# An antibody Fv against a plant cysteine proteinase inhibitor

The binder covered a surface of this flowering-plant cysteine proteinase inhibitor with three distinct parts: a hydrophobic patch where a helix meets the sheet, a loop carrying adjacent acidic residues, and the polar end of a neighbouring strand. All structures and changes in binding described here were computed, not measured.

Target sequence: MLQAVATNDPVVQDAADHAVKTIQQRSNSLLPYELKEIVHANAEVLEDFAKLNMVLKVKRGDKEEKFEVEVHHKNEGTYHVNHMEQDHS

Starting Fv: VH: QVQLVQSGAEVKKPGASVKVSCKASGYGATIGRLNWVRQAPGQGLEWMGWISIVFGIANYAQKVQGRVTMTADTSTSTAYMDLRSLRSDDTAVYYCARHTPVDKGGRRSVIDVWGQGTTVTVSS VL: DIVMTQTPLSLSVTPGQPASISCKSSQSLLDSNGKTRLYWYLQKPGQPPQLLIYEASNRYSGVPDRFSGSGSGTDFTLKISRVEAEDVGIYYCMQSLGDTATFGQGTKVEIK

Here is the predicted structure of the unmutated complex.
Amino acid sequence: MLQAVATNDPVVQDAADHAVKTIQQRSNSLLPYELKEIVHANAEVLEDFAKLNMVLKVKRGDKEEKFEVEVHHKNEGTYHVNHMEQDHS
Amino acid sequence: QVQLVQSGAEVKKPGASVKVSCKASGYGATIGRLNWVRQAPGQGLEWMGWISIVFGIANYAQKVQGRVTMTADTSTSTAYMDLRSLRSDDTAVYYCARHTPVDKGGRRSVIDVWGQGTTVTVSS
Amino acid sequence: DIVMTQTPLSLSVTPGQPASISCKSSQSLLDSNGKTRLYWYLQKPGQPPQLLIYEASNRYSGVPDRFSGSGSGTDFTLKISRVEAEDVGIYYCMQSLGDTATFGQGTKVEIK
């Protein structure tokens, strides 16, 4: 079951930073993406990995964009973005 | 290498509490589930629950729910199991055990690293 | 709670002969990702448990090939093709489906 976790937790911040790098890599933008806010984070600790579901506000140039991401923190310490979706609202 | 080192043996009276520690060392040792398992003399293994050291998220076996609190200190990579209102049938060896990956991609993990065990004796 | 039932609870084997241990779960151990969350452990006297088989049929690193696991759903078997003196101890199956874990009662294996 997903449980709310602190957005200032170092693991949450590391996972968000990894997700922003993935957003940058998948975009066609020459402007850098910057993490503005982790709106909320939920974690579920599974046997094989920890699952982090986050809502991120990012800045690209003068535009603010919102992403929903699922990041897996594997037991060996690496991160994998399992799913990401831009919130177009 | 991941290692789990537990605190030493405890002798307690009924009604007291005991707090067993489990220090994890090695790369990646604080992430994922750290399980607590006990074994009464001459009895089988009994799972008590797990905690994530990083997140402090815990799940308890129903039999011990309400009497157990699992906590962690991320800065020291140490998990704690606090069992309250001790009874003589809580006499057991208490183990901590953690998941480690069995494949290169980290897609599968197993409980394969166990602490040395901590003997808790509850006697009048 | 998922109940794990082992048979037999005790087994006395002549050295070099096969042994077979059954484990039945009260519900399927197949998770939503297609993994069977069934594990076999050996606890030698005076030691913590050690992993033998993960996900029903995979030998853990360093485990001799005389150990094999099989089964699916609710019925599982651990086989030792030729029992050796070092195999003495108590064997446990364990399920870890979801957020909980449950051990079977254990099967004591002795050498005649």

Numbering runs sequentially along each chain, not by an antibody scheme. Binder residues are labelled heavy-chain or light-chain, and each design was compared with the incumbent, the best design up to that point.

## The acidic loop and the neighbouring strand

When heavy-chain p.His99Leu + p.Ser109Val was introduced into the starting Fv, predicted binding was greatly weakened. In CDR-H3, heavy-chain His99 had packed against and hydrogen-bonded to target Glu47, while heavy-chain Ser109 had hydrogen-bonded to target Asn75 and, through backbone, to Asp48. The variant could not be placed reliably on the target. Leucine and valine side chains cannot form hydrogen bonds, so the pair probably left polar target groups without partners.

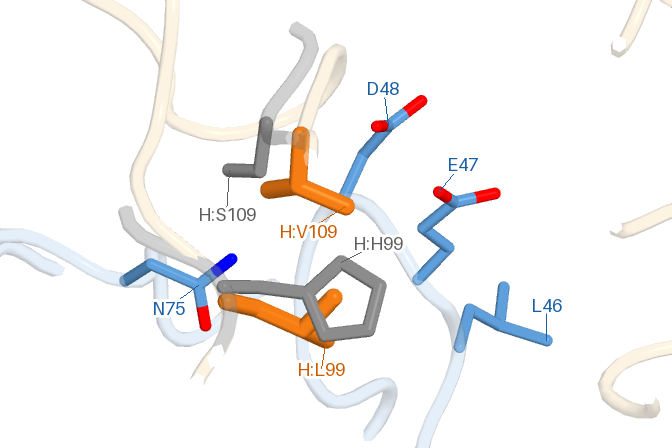
Heavy-chain p.His99Leu + p.Ser109Val overlaid on the earlier pose near target Leu46, Glu47, Asp48 and Asn75, with old side chains gray, new ones orange and target residues blue. Dashes in these pictures mark polar contacts in a single prediction; the description keeps to bonds found in a majority of the models.

For heavy-chain p.Arg33Asn + light-chain p.Ser96Gly, the computed verdict was severe impairment. Heavy-chain Arg33, in CDR-H1, had hydrogen-bonded to the backbone of target Val45 and lain against Leu46 and Glu47. Light-chain Ser96, in CDR-L3, had hydrogen-bonded to that same glutamate. No dependable pose emerged. Asparagine lacks arginine's reach and charge, and glycine has no hydroxyl, so either edit could have loosened the hold on the loop.

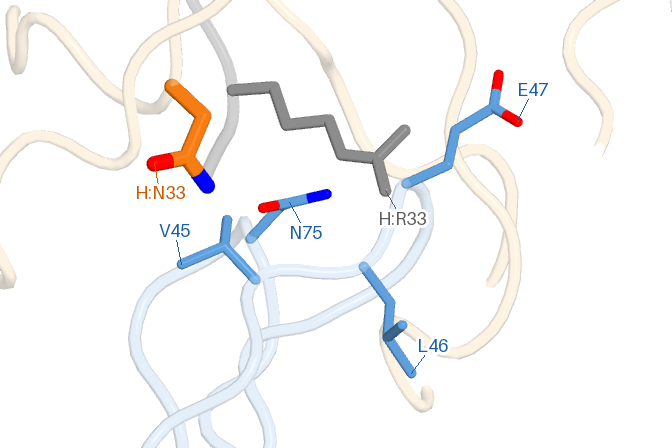
Heavy-chain p.Arg33Asn overlaid on the earlier pose, with target Val45, Leu46, Glu47 and Asn75.

The heavy-chain p.Ile31Gln variant had higher predicted affinity than the incumbent. Isoleucine at this CDR-H1 position had rested only on target His73, whereas glutamine also reached Asn75 and Gly77. A longer side chain with an amide tip plausibly suited this polar strand end better than a branched hydrocarbon. The edit was carried forward.

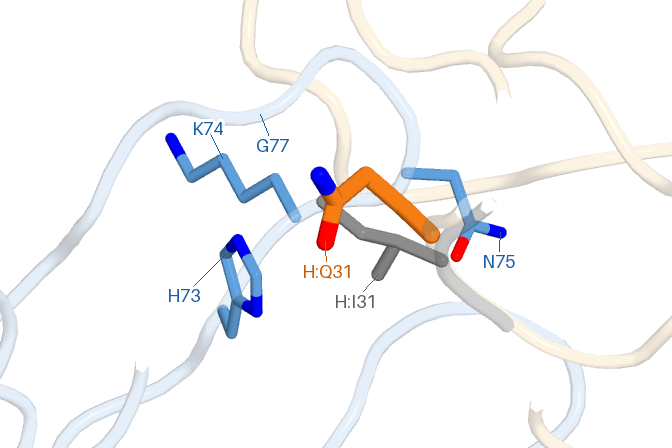
Heavy-chain p.Ile31Gln with target His73, Lys74, Asn75 and Gly77.

## The hydrophobic patch and the light-chain edge

Heavy-chain p.Phe55Trp sent modelled binding down against the new incumbent. This CDR-H2 phenylalanine had sat among target Val5, Val11, Ala43 and Leu52. Tryptophan kept those neighbours and added Val12, Val45, Ala50 and His73, but heavy-chain Ser109 lost its packing on target Asp48, and light-chain Asp99 came close to the like-charged target Glu44. The larger ring may have shifted the Fv at a cost to the rest of the interface.

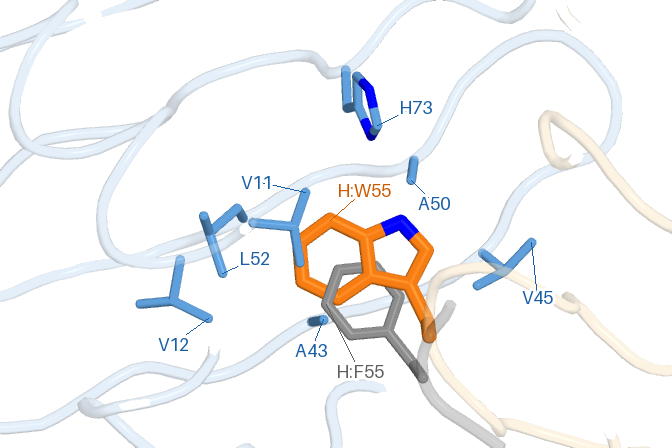
Heavy-chain p.Phe55Trp with target Val11, Val12, Ala43, Val45, Ala50, Leu52 and His73.

Heavy-chain p.Ile57Ser + p.Arg107Leu gave a predicted loss of affinity. Heavy-chain Ile57, in CDR-H2, had packed against target Gln3 and Val45, while the serine only grazed Val11. In CDR-H3, heavy-chain Arg107 had just brushed target Asp48, but the leucine lay against Leu35, Lys36, Glu37 and Ile38 because the Fv had adopted a different pose. Losing either hydrophobic bulk or positive charge might have prompted the move.

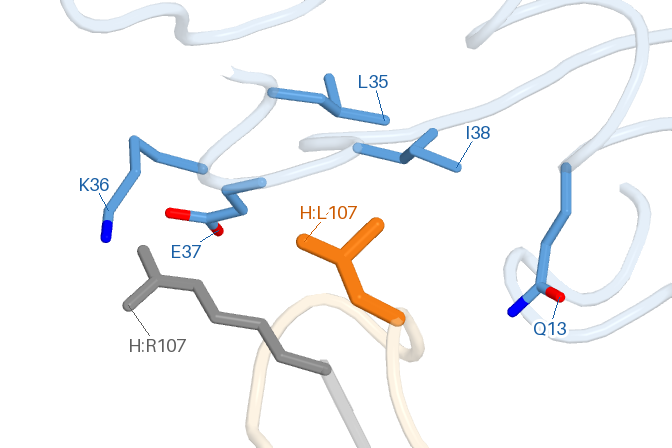
Heavy-chain p.Arg107Leu, with the earlier binder overlaid on the new pose, beside target Gln13, Leu35, Lys36, Glu37 and Ile38.

In the light-chain p.Asp99Glu variant, the modelled bond with the target was about as strong as in the incumbent. The CDR-L3 aspartate had made only glancing contact with target Met1 and Val45. The longer glutamate hydrogen-bonded to the Met1 backbone but also approached target Glu44, so attraction and repulsion may have cancelled. The edit was not kept.

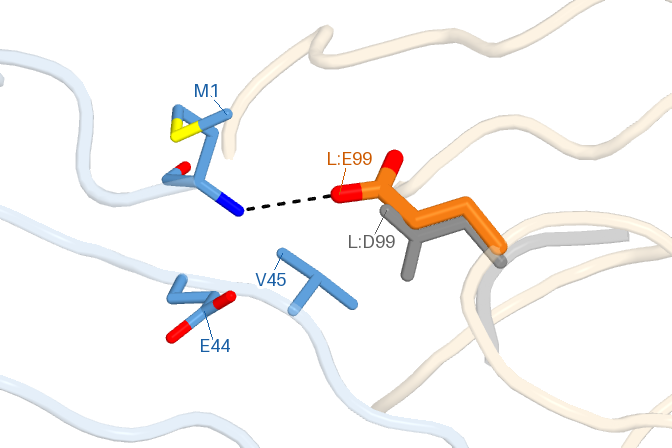
Light-chain p.Asp99Glu with target Met1, Glu44 and Val45.

When light-chain p.Lys35Glu + p.Asp99Leu was introduced, predicted binding fell sharply. Light-chain Lys35, in CDR-L1, had formed a salt bridge with target Asp48, whereas light-chain Asp99 had been marginal to the interface. The variant had no convincing pose. Reversing the charge of an engaged lysine was a plausible cause, although the leucine's share could not be separated.

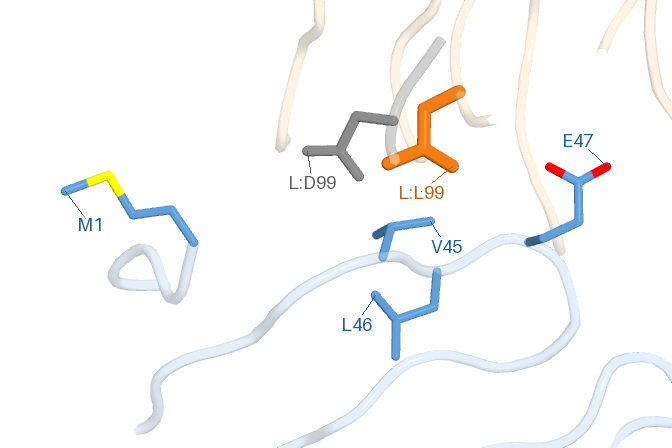
Light-chain p.Asp99Leu with target Met1, Val45, Leu46 and Glu47.

## Around target Asp48 and Asn75

For heavy-chain p.Gly28Asn, the computed verdict was essentially no change. The CDR-H1 glycine had barely reached target Asn75, while asparagine packed against Glu76 and hydrogen-bonded to its backbone. Meanwhile, packing was lost between heavy-chain Arg33 and target Val45, and between heavy-chain Ser109 and target Asp48. A gain at the rim seemed to be offset nearer the centre, and glycine stayed.

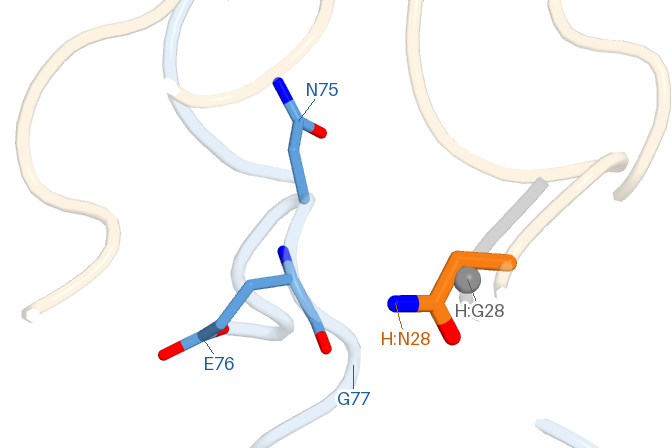
Heavy-chain p.Gly28Asn with target Asn75, Glu76 and Gly77.

The heavy-chain p.Pro101Lys + light-chain p.Arg37Lys variant showed increased predicted affinity. Heavy-chain Pro101, in CDR-H3, had rested on target Asn75 and Glu76, and its lysine replacement instead packed against Asp48 and formed a salt bridge with it. In CDR-L1, light-chain Arg37 had bridged to both target Glu47 and Asp48, while lysine there bridged to Glu47 alone. Giving each carboxylate its own lysine may have been the advantage, though neither edit was tested alone. Both entered the incumbent.

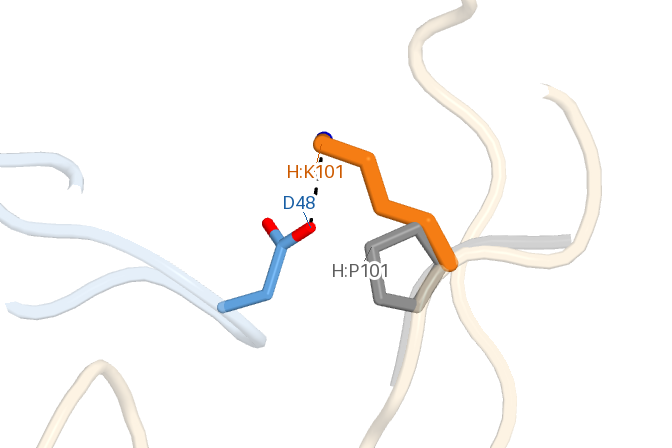
Heavy-chain p.Pro101Lys beside target Asp48, with the earlier binder overlaid on the new pose.

Heavy-chain p.Val102Ile left modelled binding flat. Neither side chain at this CDR-H3 position held a steady contact with the target, so the extra carbon presumably had nothing to engage. Valine was retained.

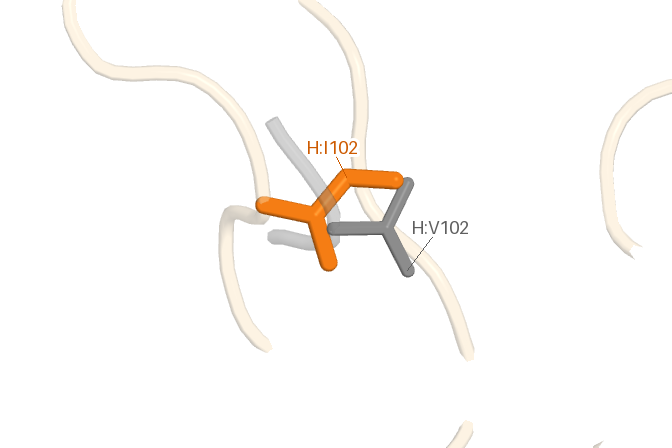
Heavy-chain p.Val102Ile, with no target residue near enough to be drawn.

Heavy-chain p.Gly28Asn, repeated on the updated incumbent, gave a predicted loss of affinity. Like the glycine, asparagine now only skimmed target Lys74 and Asn75, without its earlier hydrogen bond to Glu76. The neighbouring heavy-chain Tyr27 also lost its packing on target Asn75. In both backgrounds, then, asparagine appeared to disturb existing contacts, and here it offered little in return.

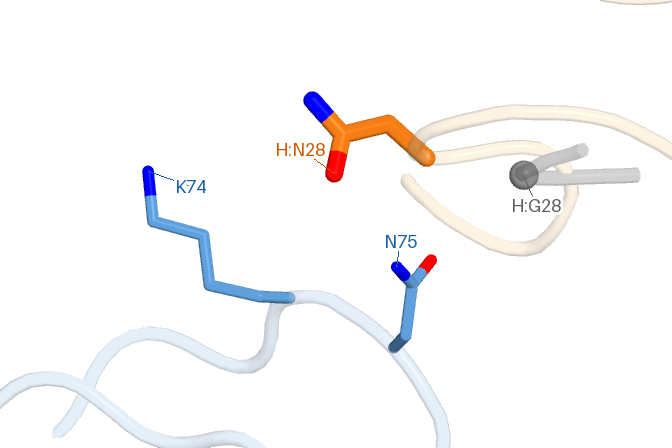
Heavy-chain p.Gly28Asn with target Lys74 and Asn75.

## The aromatic contacts and the first CDR loops

In the heavy-chain p.Phe55Val variant, the modelled bond with the target was weaker than in the incumbent. Phenylalanine had packed against target Val11, Ala43, Ala50 and Leu52, but valine touched the patch only lightly. Together with the tryptophan result, this suggested that size mattered as well as hydrophobicity, with phenylalanine the best fit of those tried.

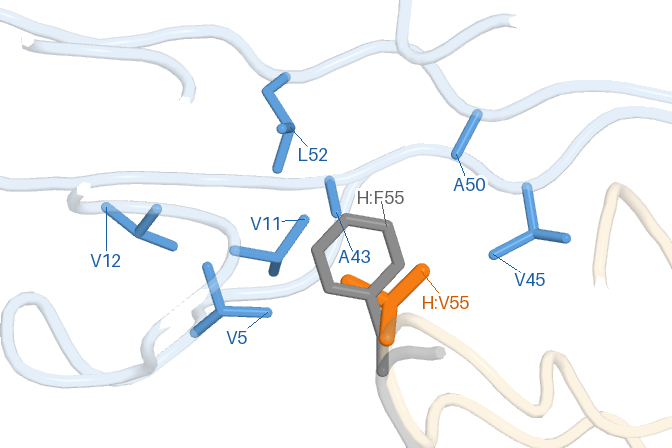
Heavy-chain p.Phe55Val with target Val5, Val11, Val12, Ala43, Val45, Ala50 and Leu52.

When heavy-chain p.Tyr27Trp was introduced, predicted binding was weakened. The CDR-H1 tyrosine had lain against target Asn75 and Glu76 and hydrogen-bonded to the latter, whereas tryptophan scarcely reached Glu76. Heavy-chain Arg33 also lost its backbone hydrogen bonds to target Leu46 and Glu47, and heavy-chain Lys101 its packing on target Asp48. The bulkier ring, lacking a hydroxyl, probably fitted this polar rim less well.

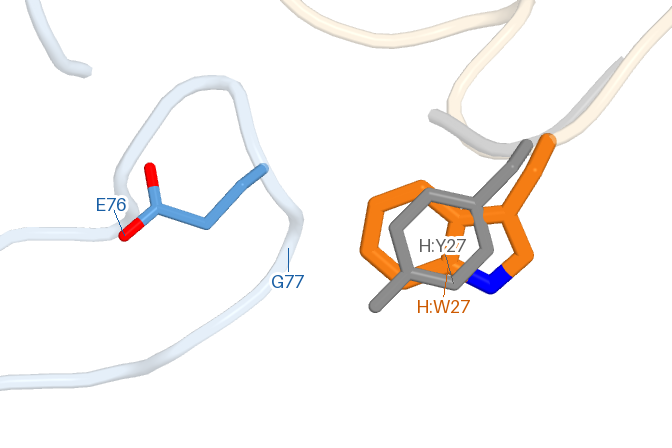
Heavy-chain p.Tyr27Trp beside target Glu76 and Gly77, with the earlier binder overlaid on the new pose.

For heavy-chain p.Gln31Arg, the computed verdict was impairment. Glutamine had been packing on target Lys74 and Asn75. Arginine spread across His73, Asn75, Glu76 and Gly77, hydrogen-bonding to the backbone of Asn75 and Glu76. However, heavy-chain Tyr27 lost its packing on target Asn75, and heavy-chain Arg33 again lost its backbone bonds to the acidic loop. Glutamine was apparently long enough to improve on isoleucine without displacing its neighbours as arginine did.

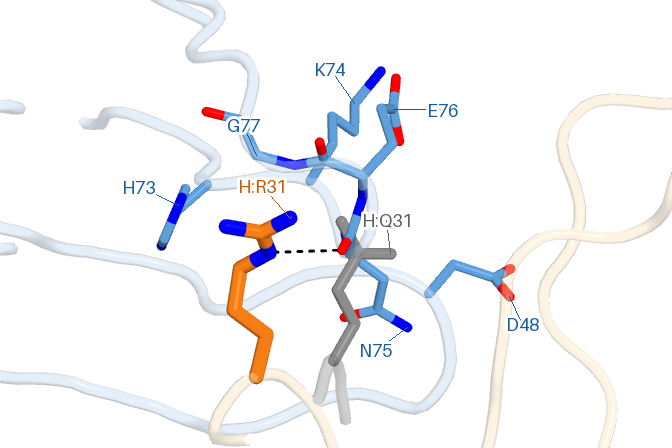
Heavy-chain p.Gln31Arg with target Asp48, His73, Lys74, Asn75, Glu76 and Gly77.

The light-chain p.Lys35Asp variant had higher predicted affinity than the incumbent. By this stage light-chain Lys35 had no steady target contact, and neither did the aspartate, so unlike the earlier glutamate it removed no salt bridge. Heavy-chain Gln31 gained packing on target His73, but the contacts did not explain the improvement. The edit was carried forward.

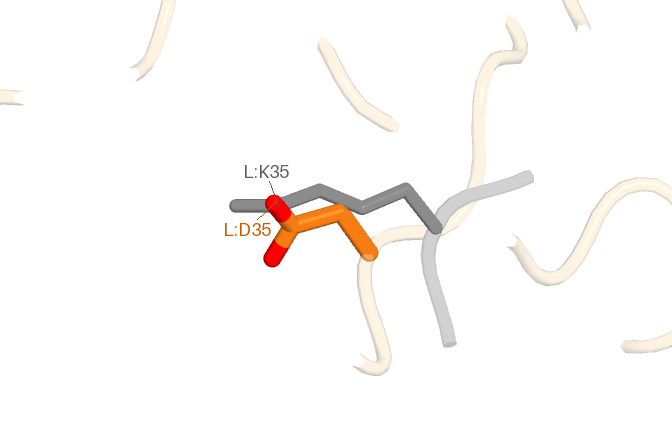
Light-chain p.Lys35Asp, with no target residue near enough to be drawn.

Heavy-chain p.Gly28Asn + p.His99Leu sent modelled binding far down. Heavy-chain Gly28 had lain just within reach of target Lys74 and Asn75, and heavy-chain His99 had packed on target Glu47. No reliable pose was found. Both designs containing this leucine fared very poorly, while the asparagine alone had done less harm. That cast suspicion on placing a hydrocarbon beside the glutamate, although the leucine was never isolated.

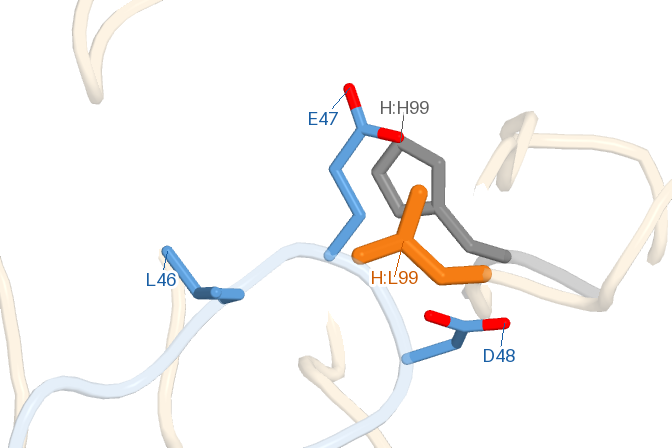
Heavy-chain p.Gly28Asn + p.His99Leu, showing the leucine overlaid on the earlier pose with target Leu46, Glu47 and Asp48.

## The resulting complex

The best design carried heavy-chain p.Ile31Gln + p.Pro101Lys and light-chain p.Lys35Asp + p.Arg37Lys. It was predicted to bind far better than the starting Fv, with moderate confidence in the modelled interface.

Final Fv: VH: QVQLVQSGAEVKKPGASVKVSCKASGYGATQGRLNWVRQAPGQGLEWMGWISIVFGIANYAQKVQGRVTMTADTSTSTAYMDLRSLRSDDTAVYYCARHTKVDKGGRRSVIDVWGQGTTVTVSS VL: DIVMTQTPLSLSVTPGQPASISCKSSQSLLDSNGDTKLYWYLQKPGQPPQLLIYEASNRYSGVPDRFSGSGSGTDFTLKISRVEAEDVGIYYCMQSLGDTATFGQGTKVEIK

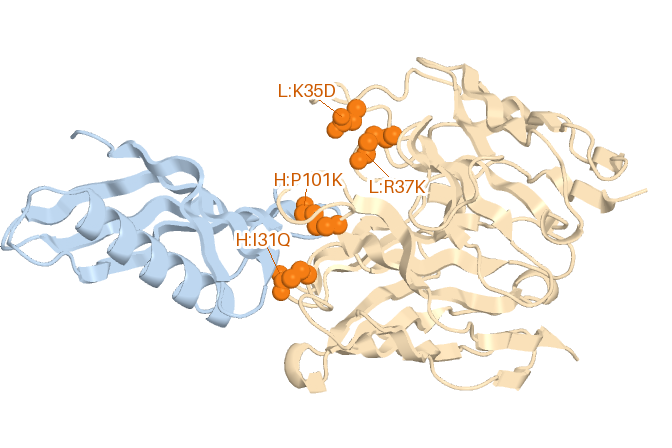
The whole final complex, with the target pale blue, the binder pale orange and side chains that differ from the start as orange spheres.

## What this target wants from a binder

At the acidic loop, the predictions favored positive and polar partners. Target Glu47 took a salt bridge from light-chain Lys37, hydrogen bonds from heavy-chain Ser109 and light-chain Ser96, and packing from heavy-chain His99. Target Asp48 paired with heavy-chain Lys101, while heavy-chain Arg33 held the loop's backbone. Light-chain position 35 benefited from aspartate once it was out of contact.

On the hydrophobic patch, they favored phenylalanine at heavy-chain position 55, supported by heavy-chain Trp50, Val54 and Ile57. Around target Asn75, they favored heavy-chain Tyr27 and the mid-length, neutral heavy-chain Gln31, with glycine left at heavy-chain position 28.

The predictions argued against stripping polar partners from the acidic loop, underfilling the patch, or enlarging heavy-chain Tyr27, Gln31 or Phe55. Extra local contacts brought no predicted benefit when they came with a looser hold on the acidic loop.